# Mutating a minibinder against sunflower Bet v I/Major latex protein

The target was the Bet v I/Major latex protein of *Helianthus annuus*.

Target sequence: MALIGTIIGKVEINSGAKVLHDLYRHTPDDISSICPDKIHSCDLLSGTRGAVGSTIIWHFTQDGKRQSLKEIIEEVNETNHKIVFKVLEGELVDEKYKAFTIIFHCEQKDGKQWAVWTIEFERLDTSIPYPTSFMEYLCDYLKEIDDHKTCK

Starting binder sequence: SGLILTFKLPNGHSVTYREDDDGDPVILVDGELRDATPAEPAPPDRESVLAFRRSGRVLRFVLEDDAIIVYINGEPRLRIPLN

Folding the sequences together gives this model.
């Protein structure tokens, strides 16, 4: 069984592709006021906020466990609102994955807007599960943000 | 509701999971809703290529040469052809 895998999660959104892109890229600390039970902060560790090559650390809670995830922004494409976060370390990946990349972008399809998370990963071995619970987490808090930004 | 999950499998096929308006699973292979048949009785501990939990269900996907067998809550439920 191949150790390299991909999960793609699509969430219909109503707020807007640019709104979400700018939030994740330029003002991610604002997420903590929207989803305080999930996302606590996104601190800049080096480089310029939102720039390719900058490093950041997210502090978040999943399933009652507070943890962190250190990432580098590897790519940005403003046409499709793409942001590529390569994970460098964190309990999510340590001793589980050799590679773990989280990709955000947006699509228009069938008259609807979609936010798309893609996780590309390489497991250390076949006993390591696909990271489906983390994909659900990403999609759940994104929907909370979308609901908030749509003034519900 | 509104979440669509796609998994790229080792055999080169993709499986898409979503839920319909009643909350029931809809499983696509390579973007298609195929003519699935009820799965035959099978041992509950067969090795799966993929497993996850969604909406109170535990789903497991067992890969055969010509089909995917979908287990829901430990029971083989669907056989989805790959060809």
């Amino acid at each position: 069984m191949a150790l390299i895998g991909t999960i793609i999660g699509k969430v219909e959104i109503n707020s807007g592709a640019k709104v979400l892109h700018d939030l994740y890229r330029h003002t991610p600390d604002d997420i903590s006021s929207i989803c305080p039970d999930k996302i606590h902060s996104c601190d800049l560790l080096s480089g310029t906020r939102g720039a390719v090559g900058s490093t950041i650390i997210w502090h978040f809670t999943q399933d009652g466990k507070r943890q962190s995830l250190k990432e580098i922004i590897e790519e940005v494409n403003e046409t499709n609102h793409k942001i590529v976060f390569k994970v460098l370390e964190g309990e999510l990946v340590d001793e589980k994955y050799k590679a773990f990349t989280i990709i955000f972008h947006c699509e228009q399809k069938d008259g609807k807007q979609w936010a798309v998370w893609t996780i590309e990963f390489e497991r250390l071995d076949t006993s390591i599960p696909y990271p489906t619970s983390f994909m659900e987490y990403l999609c759940d808090y994104l929907k909370e943000i979308d609901d908030h930004k749509t003034c519900k | 509701s509104g979440l669509i999950l796609t998994f790229k499998l080792p055999n080169g096929h993709s499986v898409t999971y979503r839920e319909d308006d009643d909350g029931d699973p809809v499983i696509l292979v390579d973007g298609e809703l195929r003519d699935a048949t009820p799965a035959e009785p099978a041992p509950p501990d067969r090795e799966s290529v993929l497993a996850f939990r969604r909406s109170g269900r535990v789903l497991r996907f067992v890969l055969e040469d010509d089909a995917i067998i979908v287990y829901i809550n430990g029971e083989p439920r669907l056989r989805i052809p790959l060809n």

All structures and binding outcomes here were computed predictions, with no experiment to support them.

## The region facing target Glu136 and Asp140

Round 1 introduced R53F+R54Q into the starting binder, the initial reference, and was predicted to weaken binding greatly. Binder Arg53, on strand 4, and Arg54, in the following loop, had only grazed target Glu136, with Arg54 also near Asp140. The variant could not be placed reliably, leaving no contacts to explain the loss.

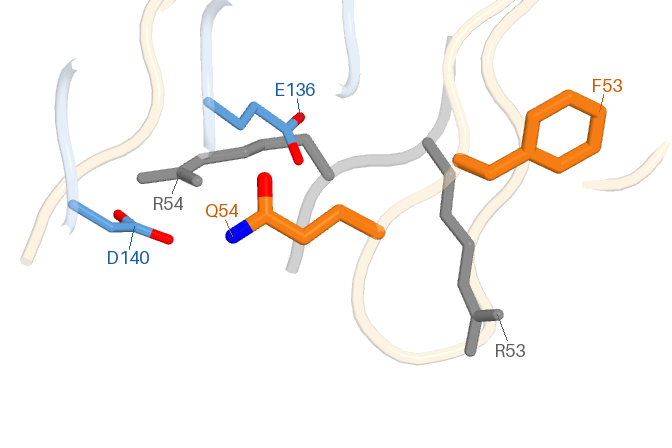
R53F+R54Q overlaid on the reference pose near target Glu136 and Asp140, with old side chains gray, new ones orange and target residues blue. Only one of the repeated predictions is pictured each time, with dashes for its possible hydrogen bonds; the discussion ignores those that don't recur across predictions.

## Strand 1, strand 4 and their loops

In round 2, I4F+R53N was predicted to be harmless, leaving the reference in place. On binder strand 1, Phe4 preserved isoleucine's backbone hydrogen bond with target Lys10 and its packing against Trp114, suggesting that either hydrophobic side chain fitted. Binder Asn53 remained marginal, Arg54 gained a salt bridge to target Asp140, and binder Phe52 lost target Thr132.

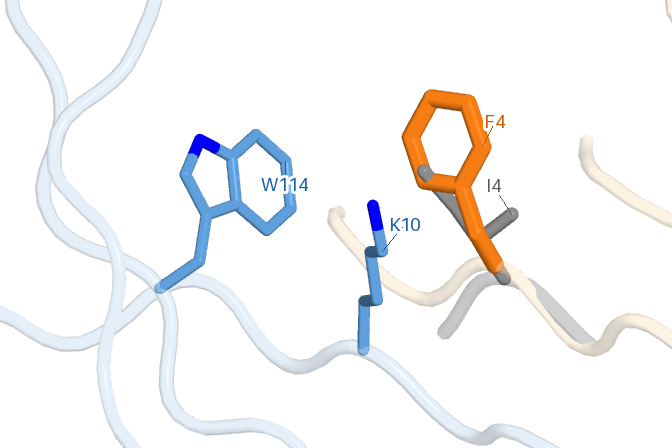
I4F beside target Lys10 and Trp114.

Weaker binding was predicted for G2S+L3M in round 3. In the binder's opening loop, Leu3 had rested against target Gly9 and Cys139, whereas the more flexible methionine held only Cys139. Binder Ser2 merely brushed the surface.

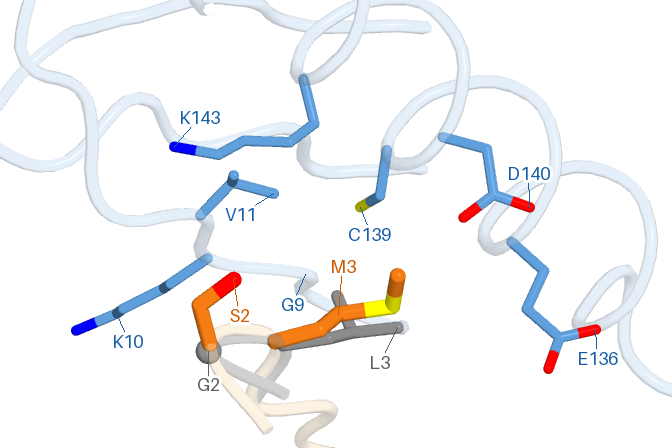
G2S+L3M near target Gly9, Lys10, Val11 and Cys139.

Round 4, F52E+V58I+N83R, was predicted to be very harmful. Binder Glu52 traded phenylalanine's packing on target Thr132 for contacts with Pro129 and hydrogen bonds to Thr132 and Ser133, while binder Leu50 came away from target Tyr130. Binder positions 58 and 83 had no lasting contact before or after. No single mutation could be blamed.

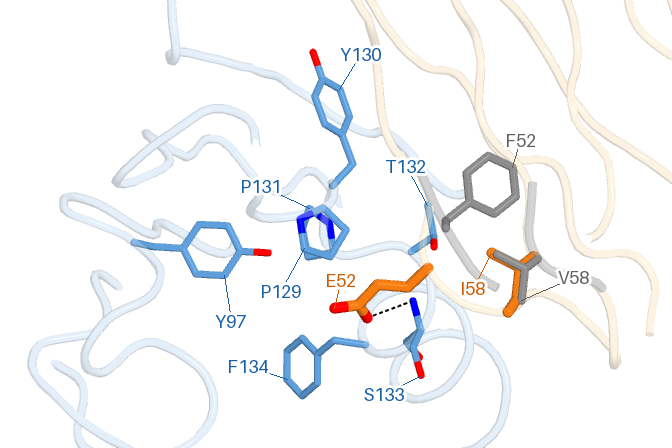
F52E+V58I near target Pro129, Tyr130, Thr132 and Ser133, with the old binder overlaid on the new pose.

L3F+L50Q+R54F, in round 5, was predicted to weaken binding. Binder Phe3 lay against target Val11 and Cys139, and binder Phe54 against target Glu136. However, the binder's polar Gln50 gave up target Tyr130, and its Phe7 and Lys8 stopped packing against target Thr132 and Thr6, respectively. The new aromatic contacts apparently did not cover these losses.

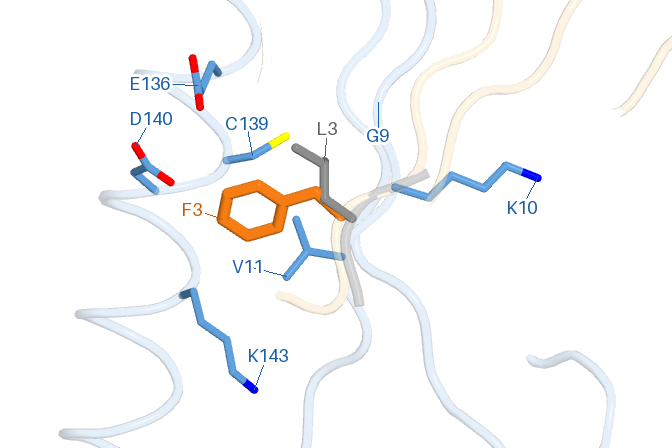
L3F beside target Gly9, Val11 and Cys139.

Round 6 brought T6E+K8R, a pair predicted to be harmful. Both strand 1 positions kept their backbone pairing, and binder Glu6 added packing on target Ile8 and a salt bridge to Lys10. Binder Arg8 lost lysine's packing on target Thr6 and its hydrogen bond to Tyr130. Salt bridges exposed to water often contribute little, which may explain the poor trade.

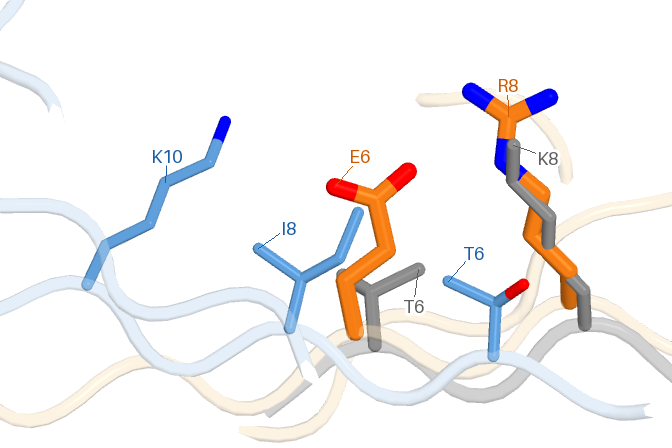
T6E+K8R opposite target Thr6, Ile8 and Lys10.

In round 7, A36S+F52P+R54E was predicted to strengthen binding greatly, and the variant became the reference. Binder Pro52 left target Thr132 to lie against Pro129 and form a backbone hydrogen bond with Ser133. Binder Glu54 settled against target Ser133 and Glu136, with a backbone hydrogen bond to the latter. Nearby, binder Val49 took over packing on target Tyr130 as binder Leu50 moved to target Pro129. Binder Ser36 stayed out of the interface.

Closer backbone contact plausibly outweighed placing Glu54 near the target's negatively charged Asp63, Glu136 and Asp140, although no mutation was tested alone.

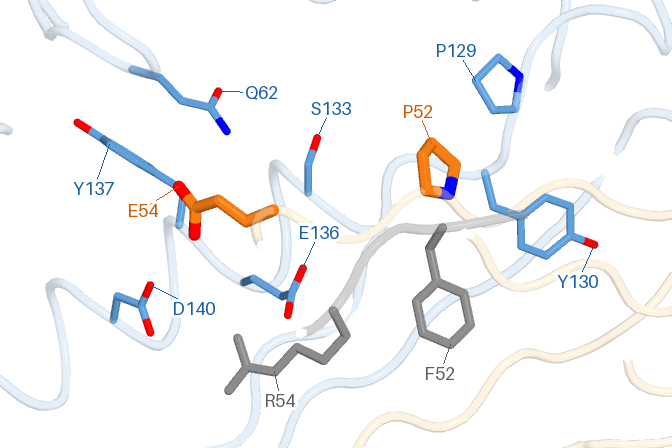
F52P+R54E near target Pro129, Ser133, Glu136 and Asp140, with the old binder overlaid on the new pose.

Much weaker binding was predicted for L5V+L50V in round 8. Binder Leu5 had lightly touched the target around Met135, while binder Leu50 had packed against target Pro129 and paired with the Tyr130 backbone. No dependable pose emerged, so the idea that the shorter valines left gaps remained a guess.

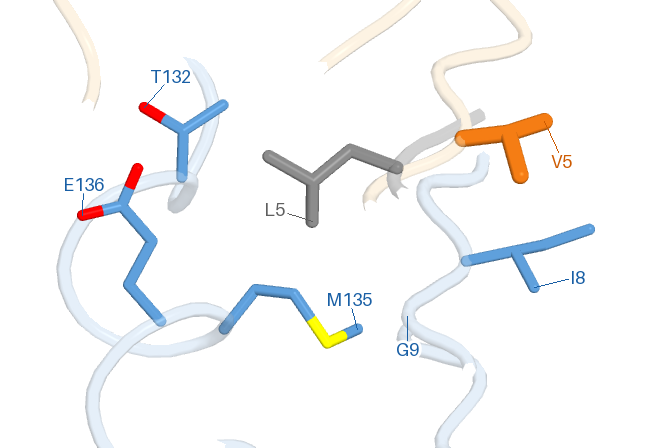
L5V near target Ile8, Thr132, Met135 and Glu136.

Round 9 combined T6F+K8F+E54R and was predicted to be severely harmful. The binder docked differently: its Phe8 abandoned the pairing with target Thr6, both new rings reached target Cys139, and its Arg54 moved from the target helix to Ile8. The bulky additions to strand 1 may have disfavored the earlier alignment, and the rearrangement obscured any effect of reversing the charge.

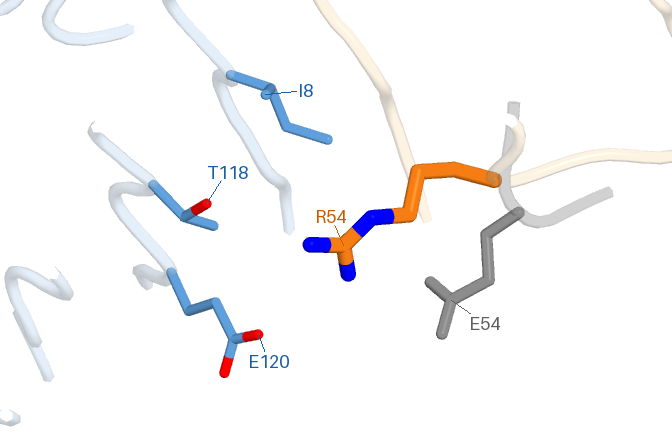
E54R near target Ile8, Thr118 and Glu120, with the old binder overlaid on the new pose.

## Side chains along the target helix

L3Y+F7I+R53H was predicted to weaken binding sharply in round 10. Binder Leu3 had contacted target Gly9, Val11, Glu136 and Cys139, but tyrosine retained only Cys139. The smaller binder Ile7 no longer reached target Thr132, and binder His53 lost the packing and salt bridge that arginine made with target Glu136 in this reference. Any of these losses could have contributed.

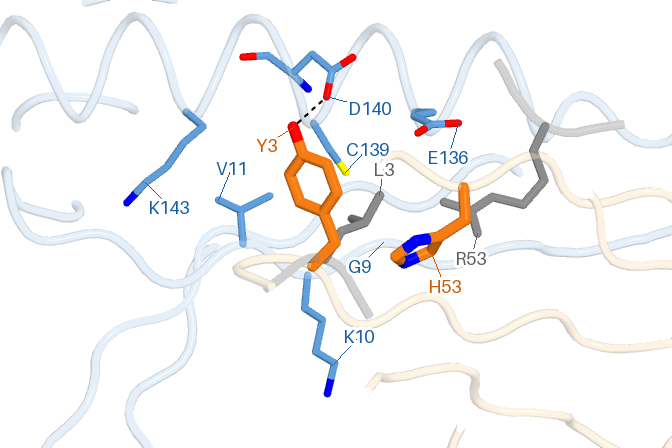
L3Y+R53H near target Gly9, Val11, Glu136 and Cys139.

In round 11, L5M+P10E was predicted to do considerable harm. Binder Met5 turned leucine's light touches into packing against target Ile7, Thr132, Met135 and Glu136. Binder Glu10 exchanged target Ala2 for target Leu3 and a salt bridge with Arg123. These contacts did not explain the result, though removing proline may have loosened the binder's loop.

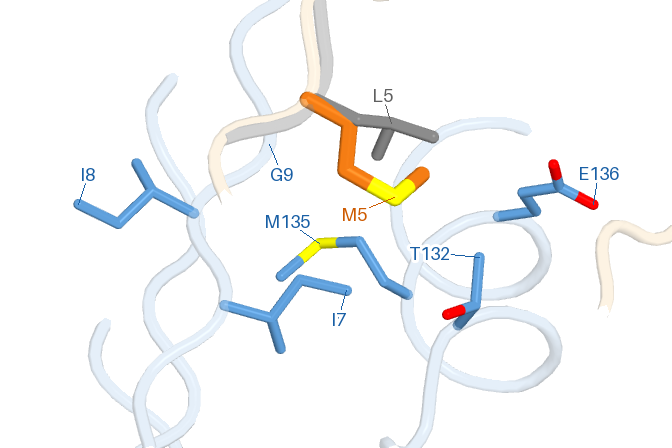
L5M among target Ile7, Thr132, Met135 and Glu136.

Round 12, P52E+R53F, was predicted to be helpful and supplied the new reference. Binder Glu52 kept proline's contact with target Pro129 and its backbone bond to Ser133. Binder Phe53 gave up the salt bridge but packed against both target Thr132 and Glu136, and binder Leu5 now rested on target Met135. Broader packing seemed to repay the lost charge pair. Both new residues had appeared in unfavorable variants in rounds 1 and 4, so the accompanying sequence probably mattered.

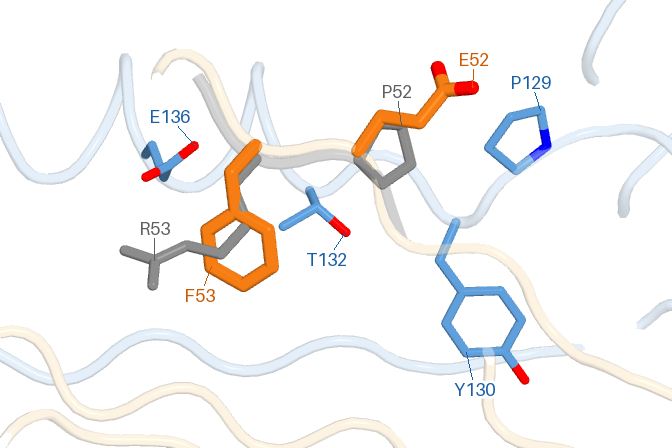
P52E+R53F beside target Pro129, Tyr130, Thr132 and Glu136.

For I4D+A51L+E54L, in round 13, the prediction was far weaker binding. Binder Asp4 lost both the backbone bond to target Lys10 and the packing on Trp114, consistent with aspartate's poor fit to strands and nonpolar surfaces. Binder Leu51 added contact with target Tyr130. Binder Leu54 removed the like-charge pairings but also a hydrogen bond to target Gln62. Packing thinned at binder Leu3, Phe7 and Lys8 too.

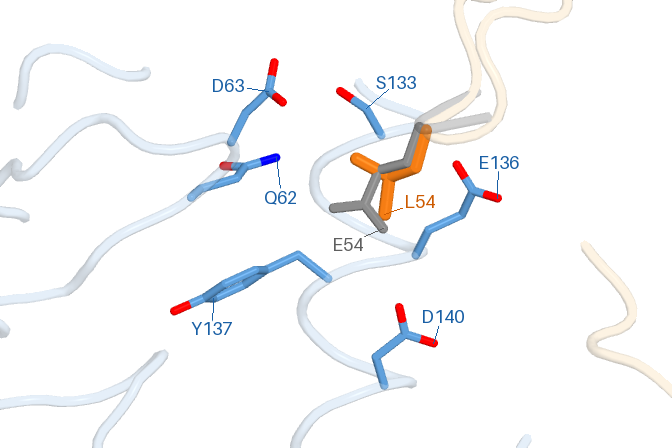
E54L near target Gln62, Asp63, Ser133, Glu136 and Asp140.

Round 14 introduced E47F+A51T, predicted to be harmful. Binder loop position 47, previously unengaged, reached target Ala2 and Thr126. Binder Thr51 replaced alanine's packing on target Thr132 with hydrogen bonds to Thr132 and Tyr130, while binder Glu52 slipped off target Pro129. Together with round 13, this hinted that larger residues at position 51 disturbed the fit.

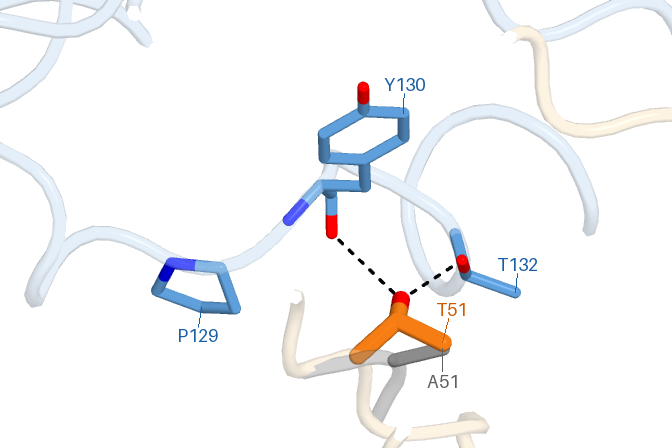
A51T beside target Pro129, Tyr130 and Thr132.

Binding was predicted to weaken with L5M+F7N in round 15. Binder Met5 kept target Met135 and added Thr132, whereas binder Asn7 held target Ile7 and Tyr130 but lost Thr132. Like isoleucine earlier, asparagine may have been too small to span the patch covered by phenylalanine.

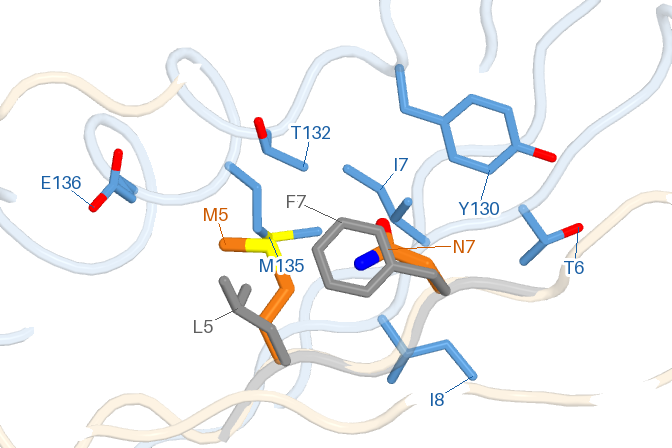
L5M+F7N near target Ile7, Tyr130, Thr132 and Met135.

In round 16, L3A+K8E+E54T was predicted to leave binding about unchanged and was not carried forward. Binder Ala3 retained only target Cys139, and binder Leu5 lost target Met135. Binder Glu8 reproduced lysine's contacts despite its opposite charge. Binder Thr54 hydrogen-bonded to target Glu136 without glutamate's repulsion, possibly offsetting the lost packing.

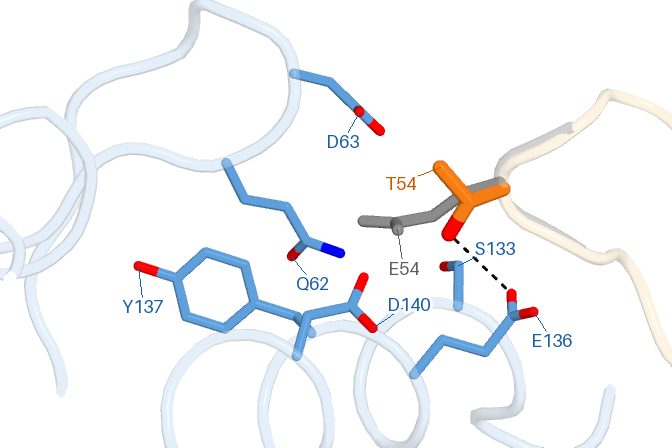
E54T near target Gln62, Asp63, Glu136 and Asp140.

## The whole interface

The best design came from round 12 and carried A36S+F52E+R53F+R54E relative to the start. It had a confidently modelled interface and was predicted to bind far more strongly than the starting binder.

Final sequence: SGLILTFKLPNGHSVTYREDDDGDPVILVDGELRDSTPAEPAPPDRESVLAEFESGRVLRFVLEDDAIIVYINGEPRLRIPLN

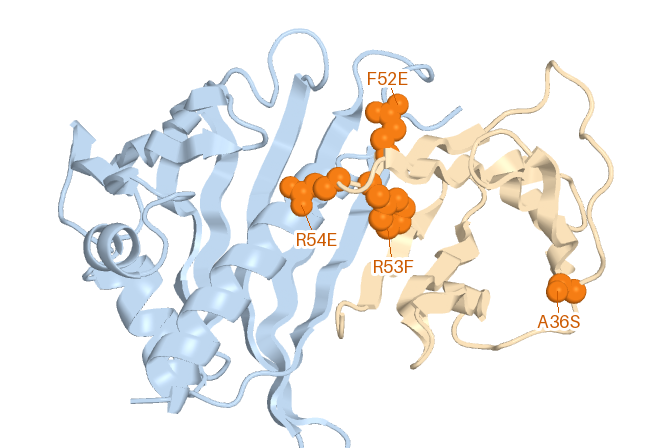
The final complex, with the target pale blue, the binder pale orange and side chains differing from the start as orange spheres.

The predictions favored backbone pairing along two stretches. Binder positions 4, 6 and 8 paired with target Lys10, Ile8 and Thr6, while binder positions 50 and 52 paired with target Tyr130 and Ser133.

Around these, the favored binder side chains were mostly nonpolar: isoleucine or phenylalanine at 4, leucine at 5 and 50, valine at 49, a small alanine at 51, and phenylalanine at 7 and 53. In suitable combinations, position 3 accepted leucine or alanine, 8 lysine or glutamate, 52 proline or glutamate, and 54 glutamate or threonine.

The predictions disfavored binders with aspartate at 4, aromatic rings at 3, 6 or 8, smaller residues at 7, larger ones at 51, or replacements for Leu5, Pro10 or Leu50. Because mutations always came in groups, these preferences remained inferences, but added contacts seldom compensated for disturbing the backbone pairing and the packing around it.